# Fitting a nanobody to a bacterial MmcQ/YjbR protein

The site on this bacterial MmcQ/YjbR family DNA-binding protein posed a mixed chemical problem. Phenylalanine, isoleucine and methionine side chains lay among lysines, histidines and exposed loop backbone, so a binder had to cover greasy surface without stranding the charged and polar groups around it.

Target sequence: MNLEKIREYCLAKKGVEESFPFDETTLVFKVMGKIFALIDIEERRSINLKCEPELALELRARYPDMVLPGWHMNKKHWNRYTL

Starting nanobody: EVQLVESGGGLVQAGDSLRLSCTASGRLLKYSTLAWFRQAPGKEREFVSVITWLAGSTDYADSVRGRFSISADSAKNTVYLQMNSLKPEDTAVYYCAVSDRFYDDSDIDPSDMDHWGQGTQVTVSS

Predicted complex (target, then binder):
């Protein structure tokens, strides 16, 4: 999945906004003032997505090569997905 | 290493307001989160409010929502907790804490924090 498809998917959701609140390379998607997705647009190695805690653990267990805990994020609510 | 200094505590009457300050010495990271916790005598330390340093997202414990407001002044490296309509049950030591991880909601506990301030006493008399 490439950056353009990820952007399209996120922006298709109702009320979604994109911005760069941390730096010039971290693209962030928000809904109702809360961040739910972020990706480094230069590296493009992974995307961090907010996730329900039980599902987050299930996905990491099922797909350990592709789904990791969010590195700089609250690990209970964030997974990192290899692209 | 980041060090945190709280100030602004004191003795007030029910219904009064206070503003707490938490100043960080040292550099805060871009994903850093600052939070206020409080601890009443004989109770566990509990979450009060959180702010994401650069993103500016906030959240509150239900017991203080609508009465307390958290804000940041990045130029002063300082986070504030405005406490309005204080009640005797707000009496506690208030702690400022920081995490190097991003937390933007009330699903946060003391073990998630990396550095703590020394605390400032708030006493609300009836």
């Amino acid at each position: 999945m490439n950056l353009e498809k990820i952007r399209e998917y996120c922006l298709a959701k109702k009320g979604v906004e994109e911005s760069f609140p941390f730096d010039e390379t971290t693209l962030v998607f928000k809904v109702m003032g809360k961040i739910f997705a972020l990706i480094d647009i230069e590296e493009r190695r992974s995307i961090n997505l907010k996730c329900e805690p039980e599902l987050a653990l299930e996905l990491r267990a099922r797909y350990p090569d592709m789904v990791l805990p969010g590195w700089h994020m609250n690990k209970k609510h964030w997974n990192r997905y290899t692209l | 290493e980041v060090q945190l200094v709280e100030s602004g505590g004191g003795l007030v009457q029910a219904g009064d307001s206070l503003r707490l300050s938490c100043t960080a010495s040292g550099r805060l990271l871009k994903y850093s989160t600052l939070a206020w916790f409080r601890q009443a005598p004989g109770k566990e330390r509990e979450f009060v409010s959180v702010i994401t340093w650069l993103a500016g997202s906030t959240d509150y414990a239900d017991s203080v929502r609508g009465r307390f407001s958290i804000s940041a002044d990045s130029a002063k490296n300082t986070v504030y907790l405005q406490m309005n309509s204080l009640k005797p049950e707000d009496t506690a030591v208030y702690y400022c804490a920081v995490s190097d991880r991003f937390y933007d909601d009330s699903d946060i506990d003391p073990s998630d924090m990396d550095h703590w301030g020394q605390g400032t006493q708030v006493t609300v008399s009836s």

Residues were numbered sequentially along each chain, not by an antibody scheme. All structures and binding changes described here were computational predictions, not experimental observations.

At the start, the binder's Tyr31 (CDR1), Leu54 and Ala55 (CDR2), and Phe102 (CDR3) gathered around target Phe22. CDR3 also ran along the target loop from His72 to His77. Each variant was built from the current lead and compared with it.

## CDR2 and the central stretch of CDR3

Swapped into the starting design, Ala55Leu and Phe102Tyr boosted predicted binding. Leu55 reached target Pro21 as well as Phe22, plausibly covering more nonpolar surface than alanine could. Tyr102 retained the packing against target Phe22, Ile35 and Met73 and the backbone hydrogen bonds with His72 and Asn74. Elsewhere, binder Asp105 gained a salt bridge to target Lys50. Neither replacement could be credited alone, and both were carried forward.

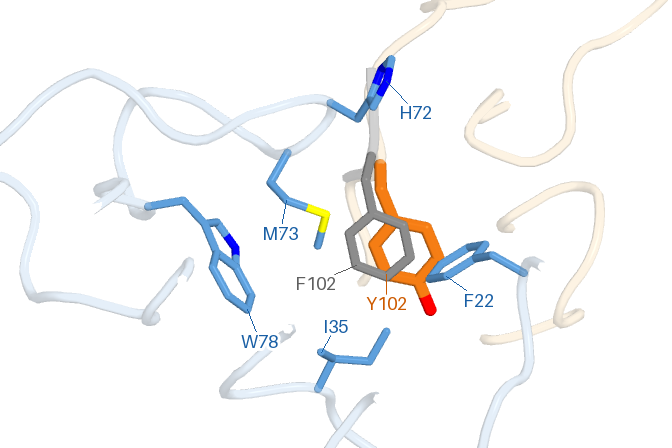
Phe102Tyr beside target Phe22, Ile35, His72, Met73 and Trp78, with the old side chain gray, the new one orange and target residues blue. Each close-up shows one of several predicted models, with close polar atoms joined by dashes; the discussion ignores those that don't recur across predictions.

With Ser57Thr and Tyr103Asn, predicted binding went up. Position 57 only grazed target Gly33 before and after, and Asn103 lay against target Asn74 as the tyrosine had. Binder Arg101 and Tyr102 gained contacts with Asn74, while Asp112 lost its salt bridge to target Lys76. The smaller residue at 103 may have let its neighbors settle closer. This variant became the current lead.

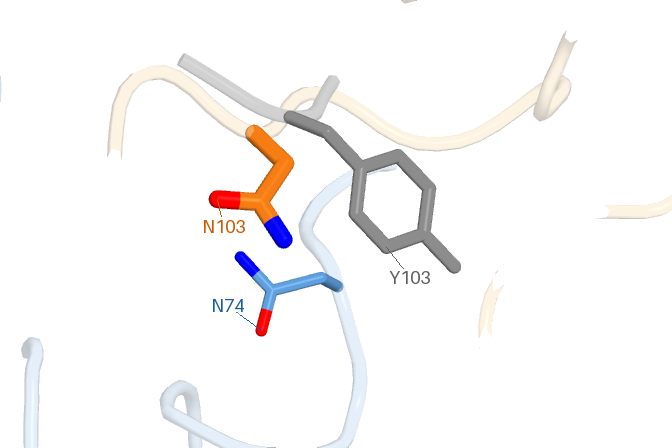
Tyr103Asn beside target Asn74.

For the Tyr102Phe and Asn103Gln variant, the computed strength of binding shrank sharply. Both positions kept their packing, but 102 lost a hydrogen bond to target Asn74. Binder Asp107 also lost its bonds to target Lys76, which paired with binder Asp112 instead. Removing a hydroxyl and lengthening an amide side chain apparently disturbed contacts farther along CDR3. Neither replacement was kept.

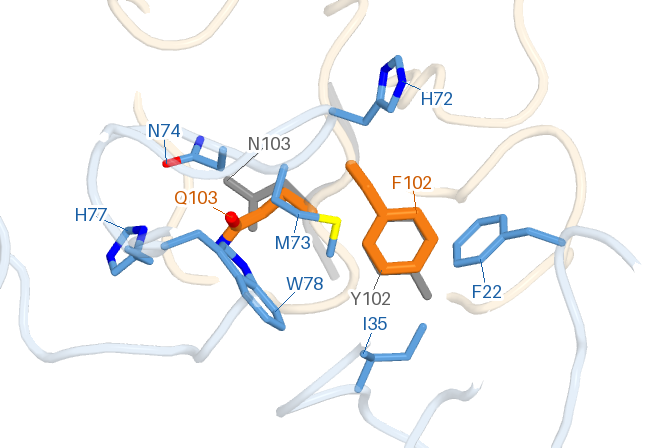
Tyr102Phe and Asn103Gln among target Phe22, Ile35, His72, Met73 and Asn74.

Introduced into the current lead, Asn103Pro and Asp112Tyr severely impaired predicted binding. Asn103 had rested on target Asn74 and Asp112 had skimmed target Lys76, but the variant could not be placed reliably. Proline restricts the backbone and lacks an amide hydrogen, which might have upset the adjacent pairing with the target loop. The lead stood.

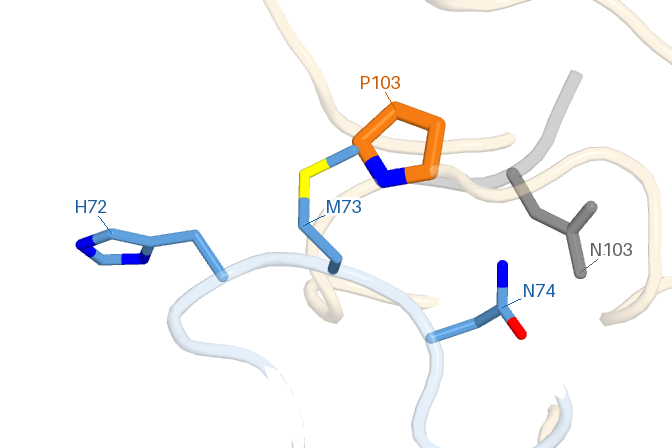
Asn103Pro, laid onto the earlier design's pose, near target His72, Met73 and Asn74.

## The rim near target Phe22 and Lys76

Modelled binding went up with the binder replacements Lys30Ser and Asp112Gln. Ser30 gave up the lysine's salt bridge to target Asp23 and its hydrogen bond to the Phe22 backbone, retaining only a faint contact. Gln112 packed against target Lys76, which the aspartate had scarcely reached, and binder Tyr31 gained contact with target Met73. An exposed salt bridge can be worth little because water already stabilizes both charges, and that may have applied here. Both replacements entered the current lead.

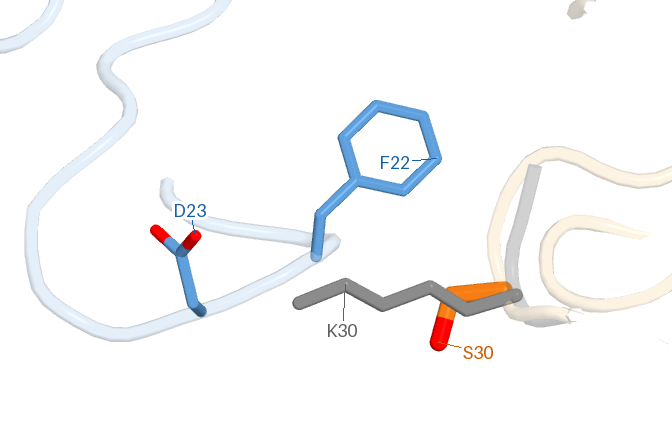
Binder Lys30Ser beside target Phe22 and Asp23.

For the Leu55Trp and Asp109Ser variant, predicted affinity shrank greatly. The tryptophan kept target Pro21 but left Phe22 for the target's Lys30 and Ile35, suggesting that it did not fit where leucine had. Ser109 made no lasting contact in place of the aspartate's salt bridge to target Lys76. Either loss could have mattered, and the variant was dropped.

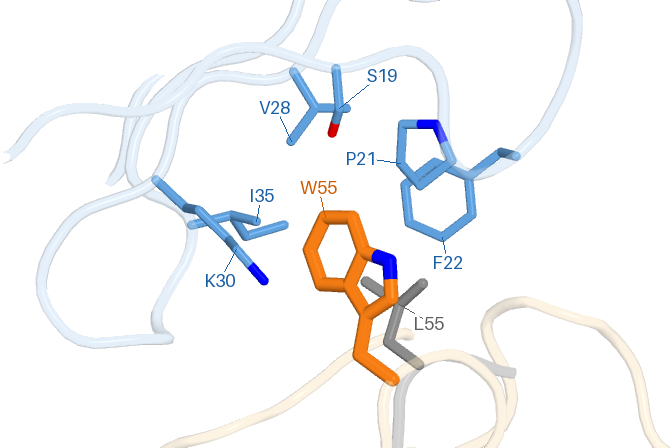
Leu55Trp among target Ser19, Pro21, Phe22, Val28, Lys30 and Ile35.

## The target's His72 loop and its surroundings

Placed in the current lead, Tyr31Gln and Tyr102Asn badly impaired computed binding and were discarded. Both tyrosines had packed against target Phe22 and Met73, with Tyr31 also covering His72 and Tyr102 covering Ile35. No dependable arrangement emerged for the variant. Smaller, polar amides were probably poor substitutes for broad rings on this largely nonpolar patch.

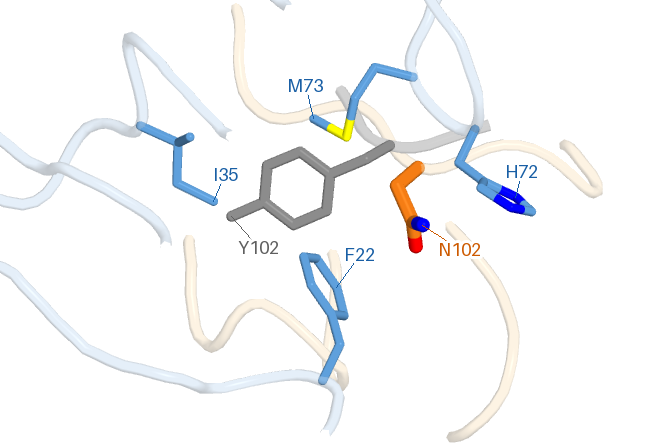
Tyr102Asn beside target Phe22, Ile35, His72 and Met73.

With Arg101Tyr and Tyr102Phe, predicted binding went down steeply. Tyr101 still lay along target His72 through Lys75, but lost the arginine's hydrogen bonds to the backbone of Gly70 and Met73. Phe102 preserved its predecessor's contacts. Arginine's ability to donate to backbone carbonyls may have outweighed its repulsion from target Lys75, although the missing hydroxyl at 102 could also have contributed. The lead was unchanged.

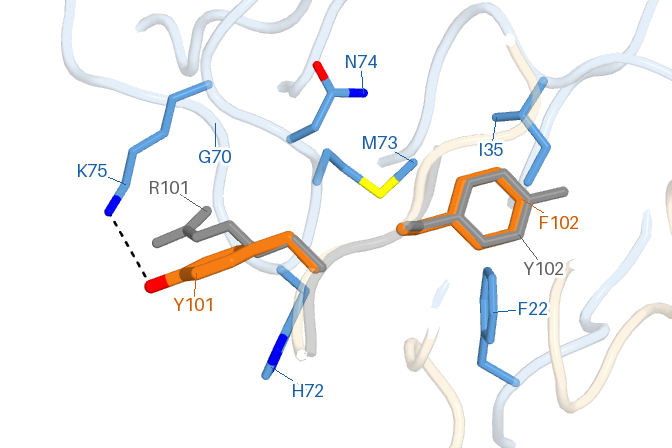
Arg101Tyr and Tyr102Phe near target Phe22, Ile35, Gly70 and His72 through Lys75.

For the Asp105Tyr and Asp109Gln variant, modelled binding strength shrank markedly. Tyr105 exchanged a salt bridge to target Lys50 for a hydrogen bond and packing against Lys50 and His77, while Gln109 let go of target Lys76. The binder shifted, and its Tyr31, Leu54 and Asp59 lost contacts. Neutral groups seemed unable to replace carboxylates opposite these lysines, and both aspartates stayed.

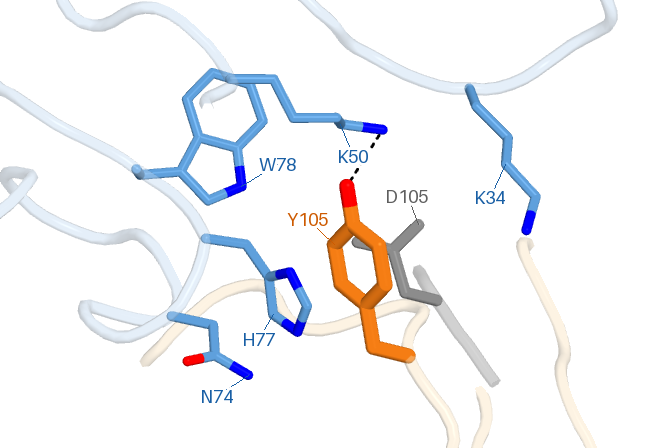
Asp105Tyr among target Lys34, Lys50, Asn74, His77 and Trp78.

Swapped into the current lead, Tyr31Leu and Leu55Arg greatly impaired predicted binding. The original residues had both touched target Phe22, but the variant's position was too uncertain for its contacts to be read. Losing a ring at 31 and bringing a charge toward target Pro21 and Phe22 were both plausible costs. Neither replacement was retained.

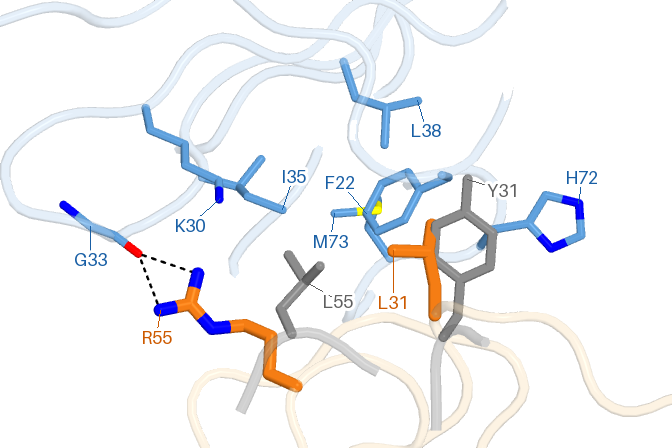
Tyr31Leu and Leu55Arg near target Phe22, Lys30, Ile35, His72 and Met73.

With Asp100His and Arg101Asn, computed binding went down, though less drastically. Position 100 remained at the fringe of target His72. Asn101 kept contact with target His72 and Met73 but lost Asn74, Lys75 and the backbone hydrogen bonds, presumably for lack of reach. A new salt bridge from binder Asp105 to target Lys34 did not compensate, and the lead stood.

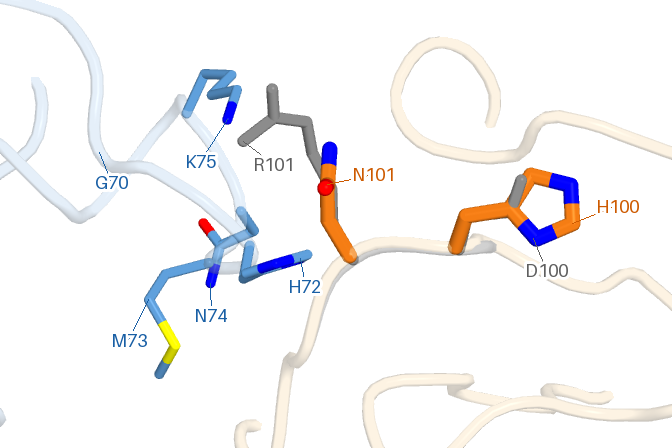
Asp100His and Arg101Asn beside target Gly70 and His72 through Lys75.

For the Leu55Ala and Asn103Tyr variant, expected binding strength shrank sharply. Leu55 had covered target Pro21 and Phe22, and Asn103 had met target Asn74. Restoring the starting residues left no trustworthy model of the complex, so contacts could not explain the drop. At least one of Leu55 and Asn103 evidently mattered in this background, and both remained.

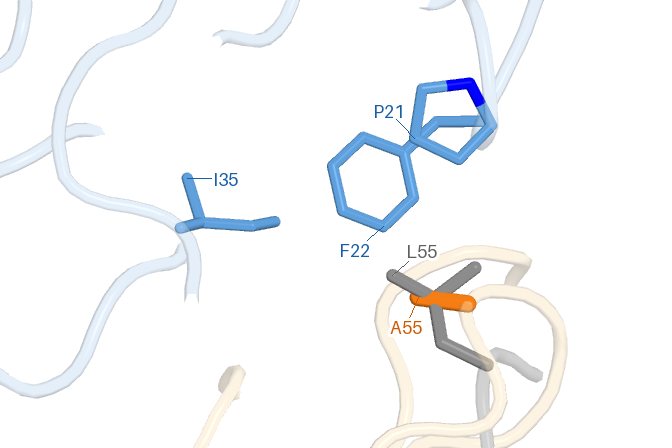
Leu55Ala beside target Pro21, Phe22 and Ile35.

Made in the current lead, Tyr31Ser and Asp100Thr strongly impaired predicted binding. Ser31 merely brushed target His72, where tyrosine had spanned Phe22, His72 and Met73. Position 100 stayed marginal, making the lost ring the likelier cause, though an effect of threonine on loop shape could not be excluded. The variant was set aside.

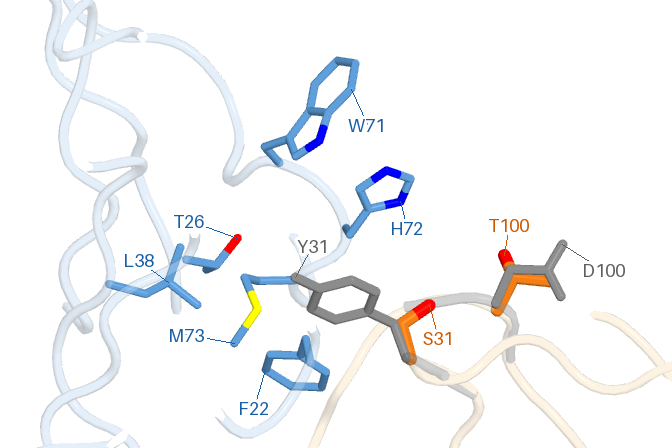
Tyr31Ser and Asp100Thr near target Phe22, Thr26, Leu38, Trp71, His72 and Met73.

## The Phe22 patch and the far end of CDR3

With Leu54Ile and Gln112Trp, modelled binding went far down. Ile54 left target Phe22 and only skimmed Pro21, and binder Leu55 also came off Phe22. Trp112 reached target Lys75 as well as Lys76, but binder Asp107 lost contacts with Lys76 and His77. Branching near the backbone at 54 and bulk at 112 may each have displaced a neighbor. Neither was kept.

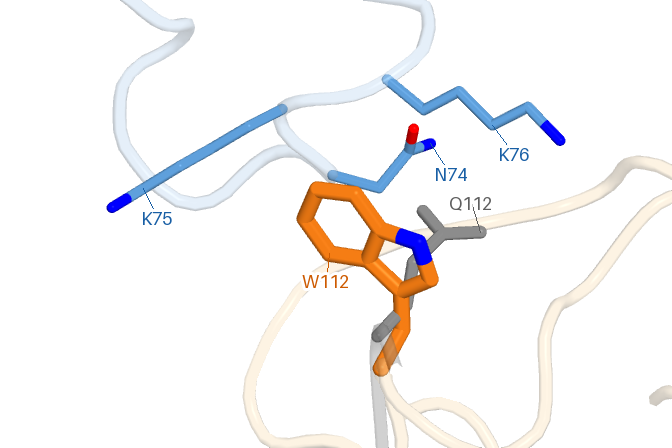
Gln112Trp beside target Asn74, Lys75 and Lys76.

For the Leu54Ala and Thr57Ser variant, predicted affinity shrank substantially. Ala54 still touched target Phe22, and Ser57 hydrogen-bonded to the target's Gly33 backbone. However, binder Leu55, Tyr31 and Gln112 lost their packing against target Phe22, Met73 and Lys76, respectively. New hydrogen bonds, including ones from CDR1, apparently did not repay the lost packing, and the lead was retained.

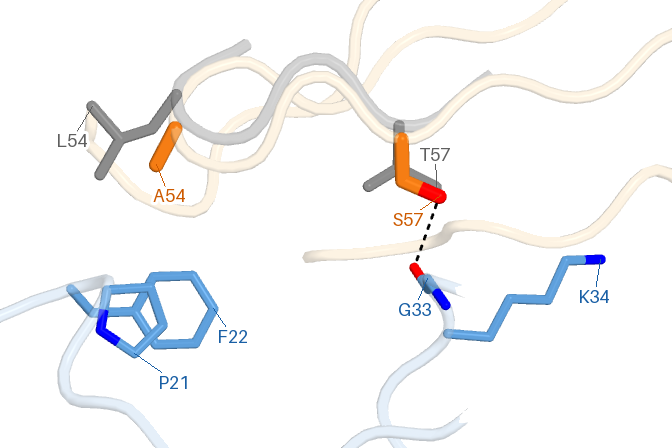
Leu54Ala and Thr57Ser near target Pro21, Phe22, Gly33 and Lys34.

Introduced together, Tyr31Ile and Asp107Phe severely impaired computed binding and were dropped. Tyr31 had covered target Phe22, His72 and Met73, while Asp107 had formed a salt bridge with target Lys76 and a hydrogen bond with His77. The variant had no reliable binding geometry. Phenylalanine could supply neither side-chain bond, and isoleucine probably covered less than the ring had.

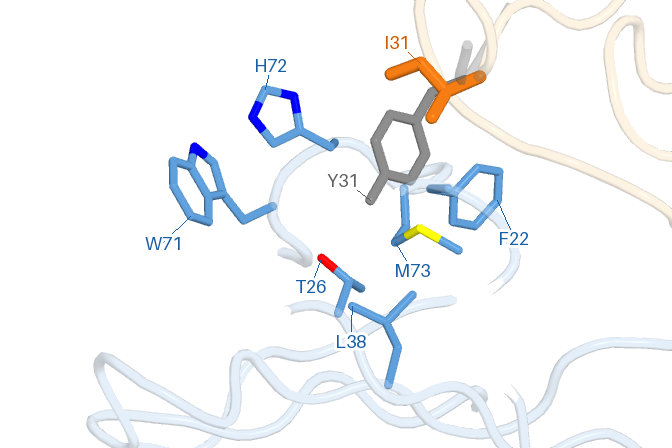
Tyr31Ile among target Phe22, Thr26, Leu38, Trp71, His72 and Met73.

With Leu55Ala and Tyr102Phe, predicted binding went down heavily. Ala55 still met target Pro21 and Phe22, while Phe102 added target Trp78 but lost a hydrogen bond to Asn74. Elsewhere, binder Leu54 left target Phe22, and Asp107 and Asp109 lost bonds to target Lys76. The cost seemed to be spread across the interface, and neither reversion was kept.

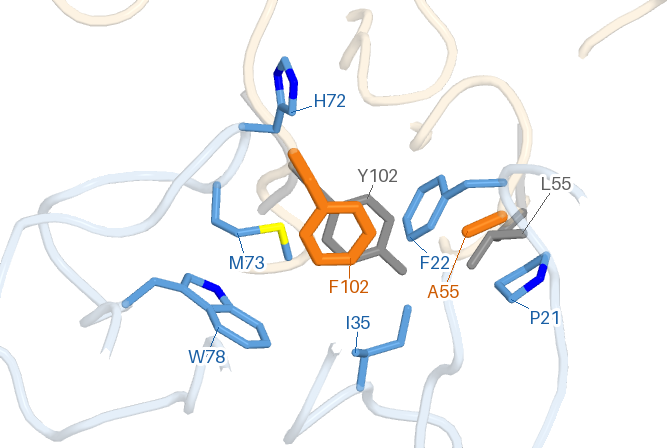
Leu55Ala and Tyr102Phe near target Pro21, Phe22, Ile35, His72, Met73 and Trp78.

## The whole interface

The best design carried Lys30Ser, Ala55Leu, Ser57Thr, Phe102Tyr, Tyr103Asn and Asp112Gln. It was predicted to bind far better than the starting nanobody, and its interface was modelled with confidence.

Final sequence: EVQLVESGGGLVQAGDSLRLSCTASGRLLSYSTLAWFRQAPGKEREFVSVITWLLGTTDYADSVRGRFSISADSAKNTVYLQMNSLKPEDTAVYYCAVSDRYNDDSDIDPSQMDHWGQGTQVTVSS

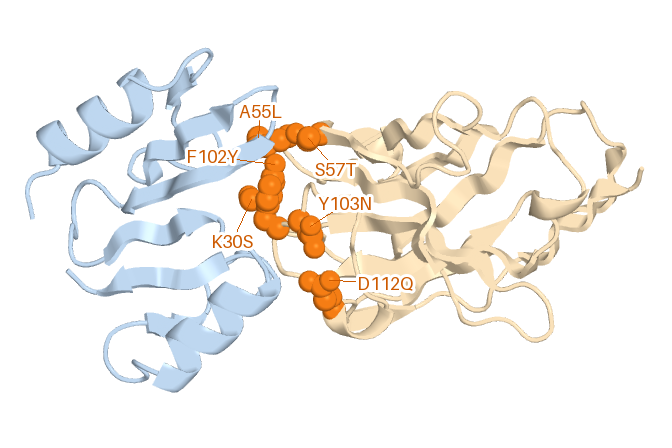
The final complex, with the target pale blue, the binder pale orange and side chains that differ from the start as orange spheres.

The predictions favored a close-fitting cover over target Pro21, Phe22, Ile35 and Met73, made of binder tyrosines at 31 and 102 and leucines at 54 and 55. Along the target loop, they favored backbone pairing at 102, a long hydrogen-bond donor in Arg101 and a compact amide in Asn103. Around this core, binder carboxylates met the target's lysines: Asp59 paired with Lys34, Asp104 and Asp105 with Lys50, and Asp107 and Asp109 with Lys76. Neutral Ser30, Thr57 and Gln112 suited the rim.

Because replacements came in pairs, each single-position preference remained an inference, and Asp59 and Asp104 were never varied. Within those limits, the predictions favored keeping the ring at 31, the hydroxyl at 102 and the acids at 105, 107 and 109. They argued against resizing or reshaping the leucines, placing a charge at 55, replacing Arg101, or putting proline or a larger residue at 103.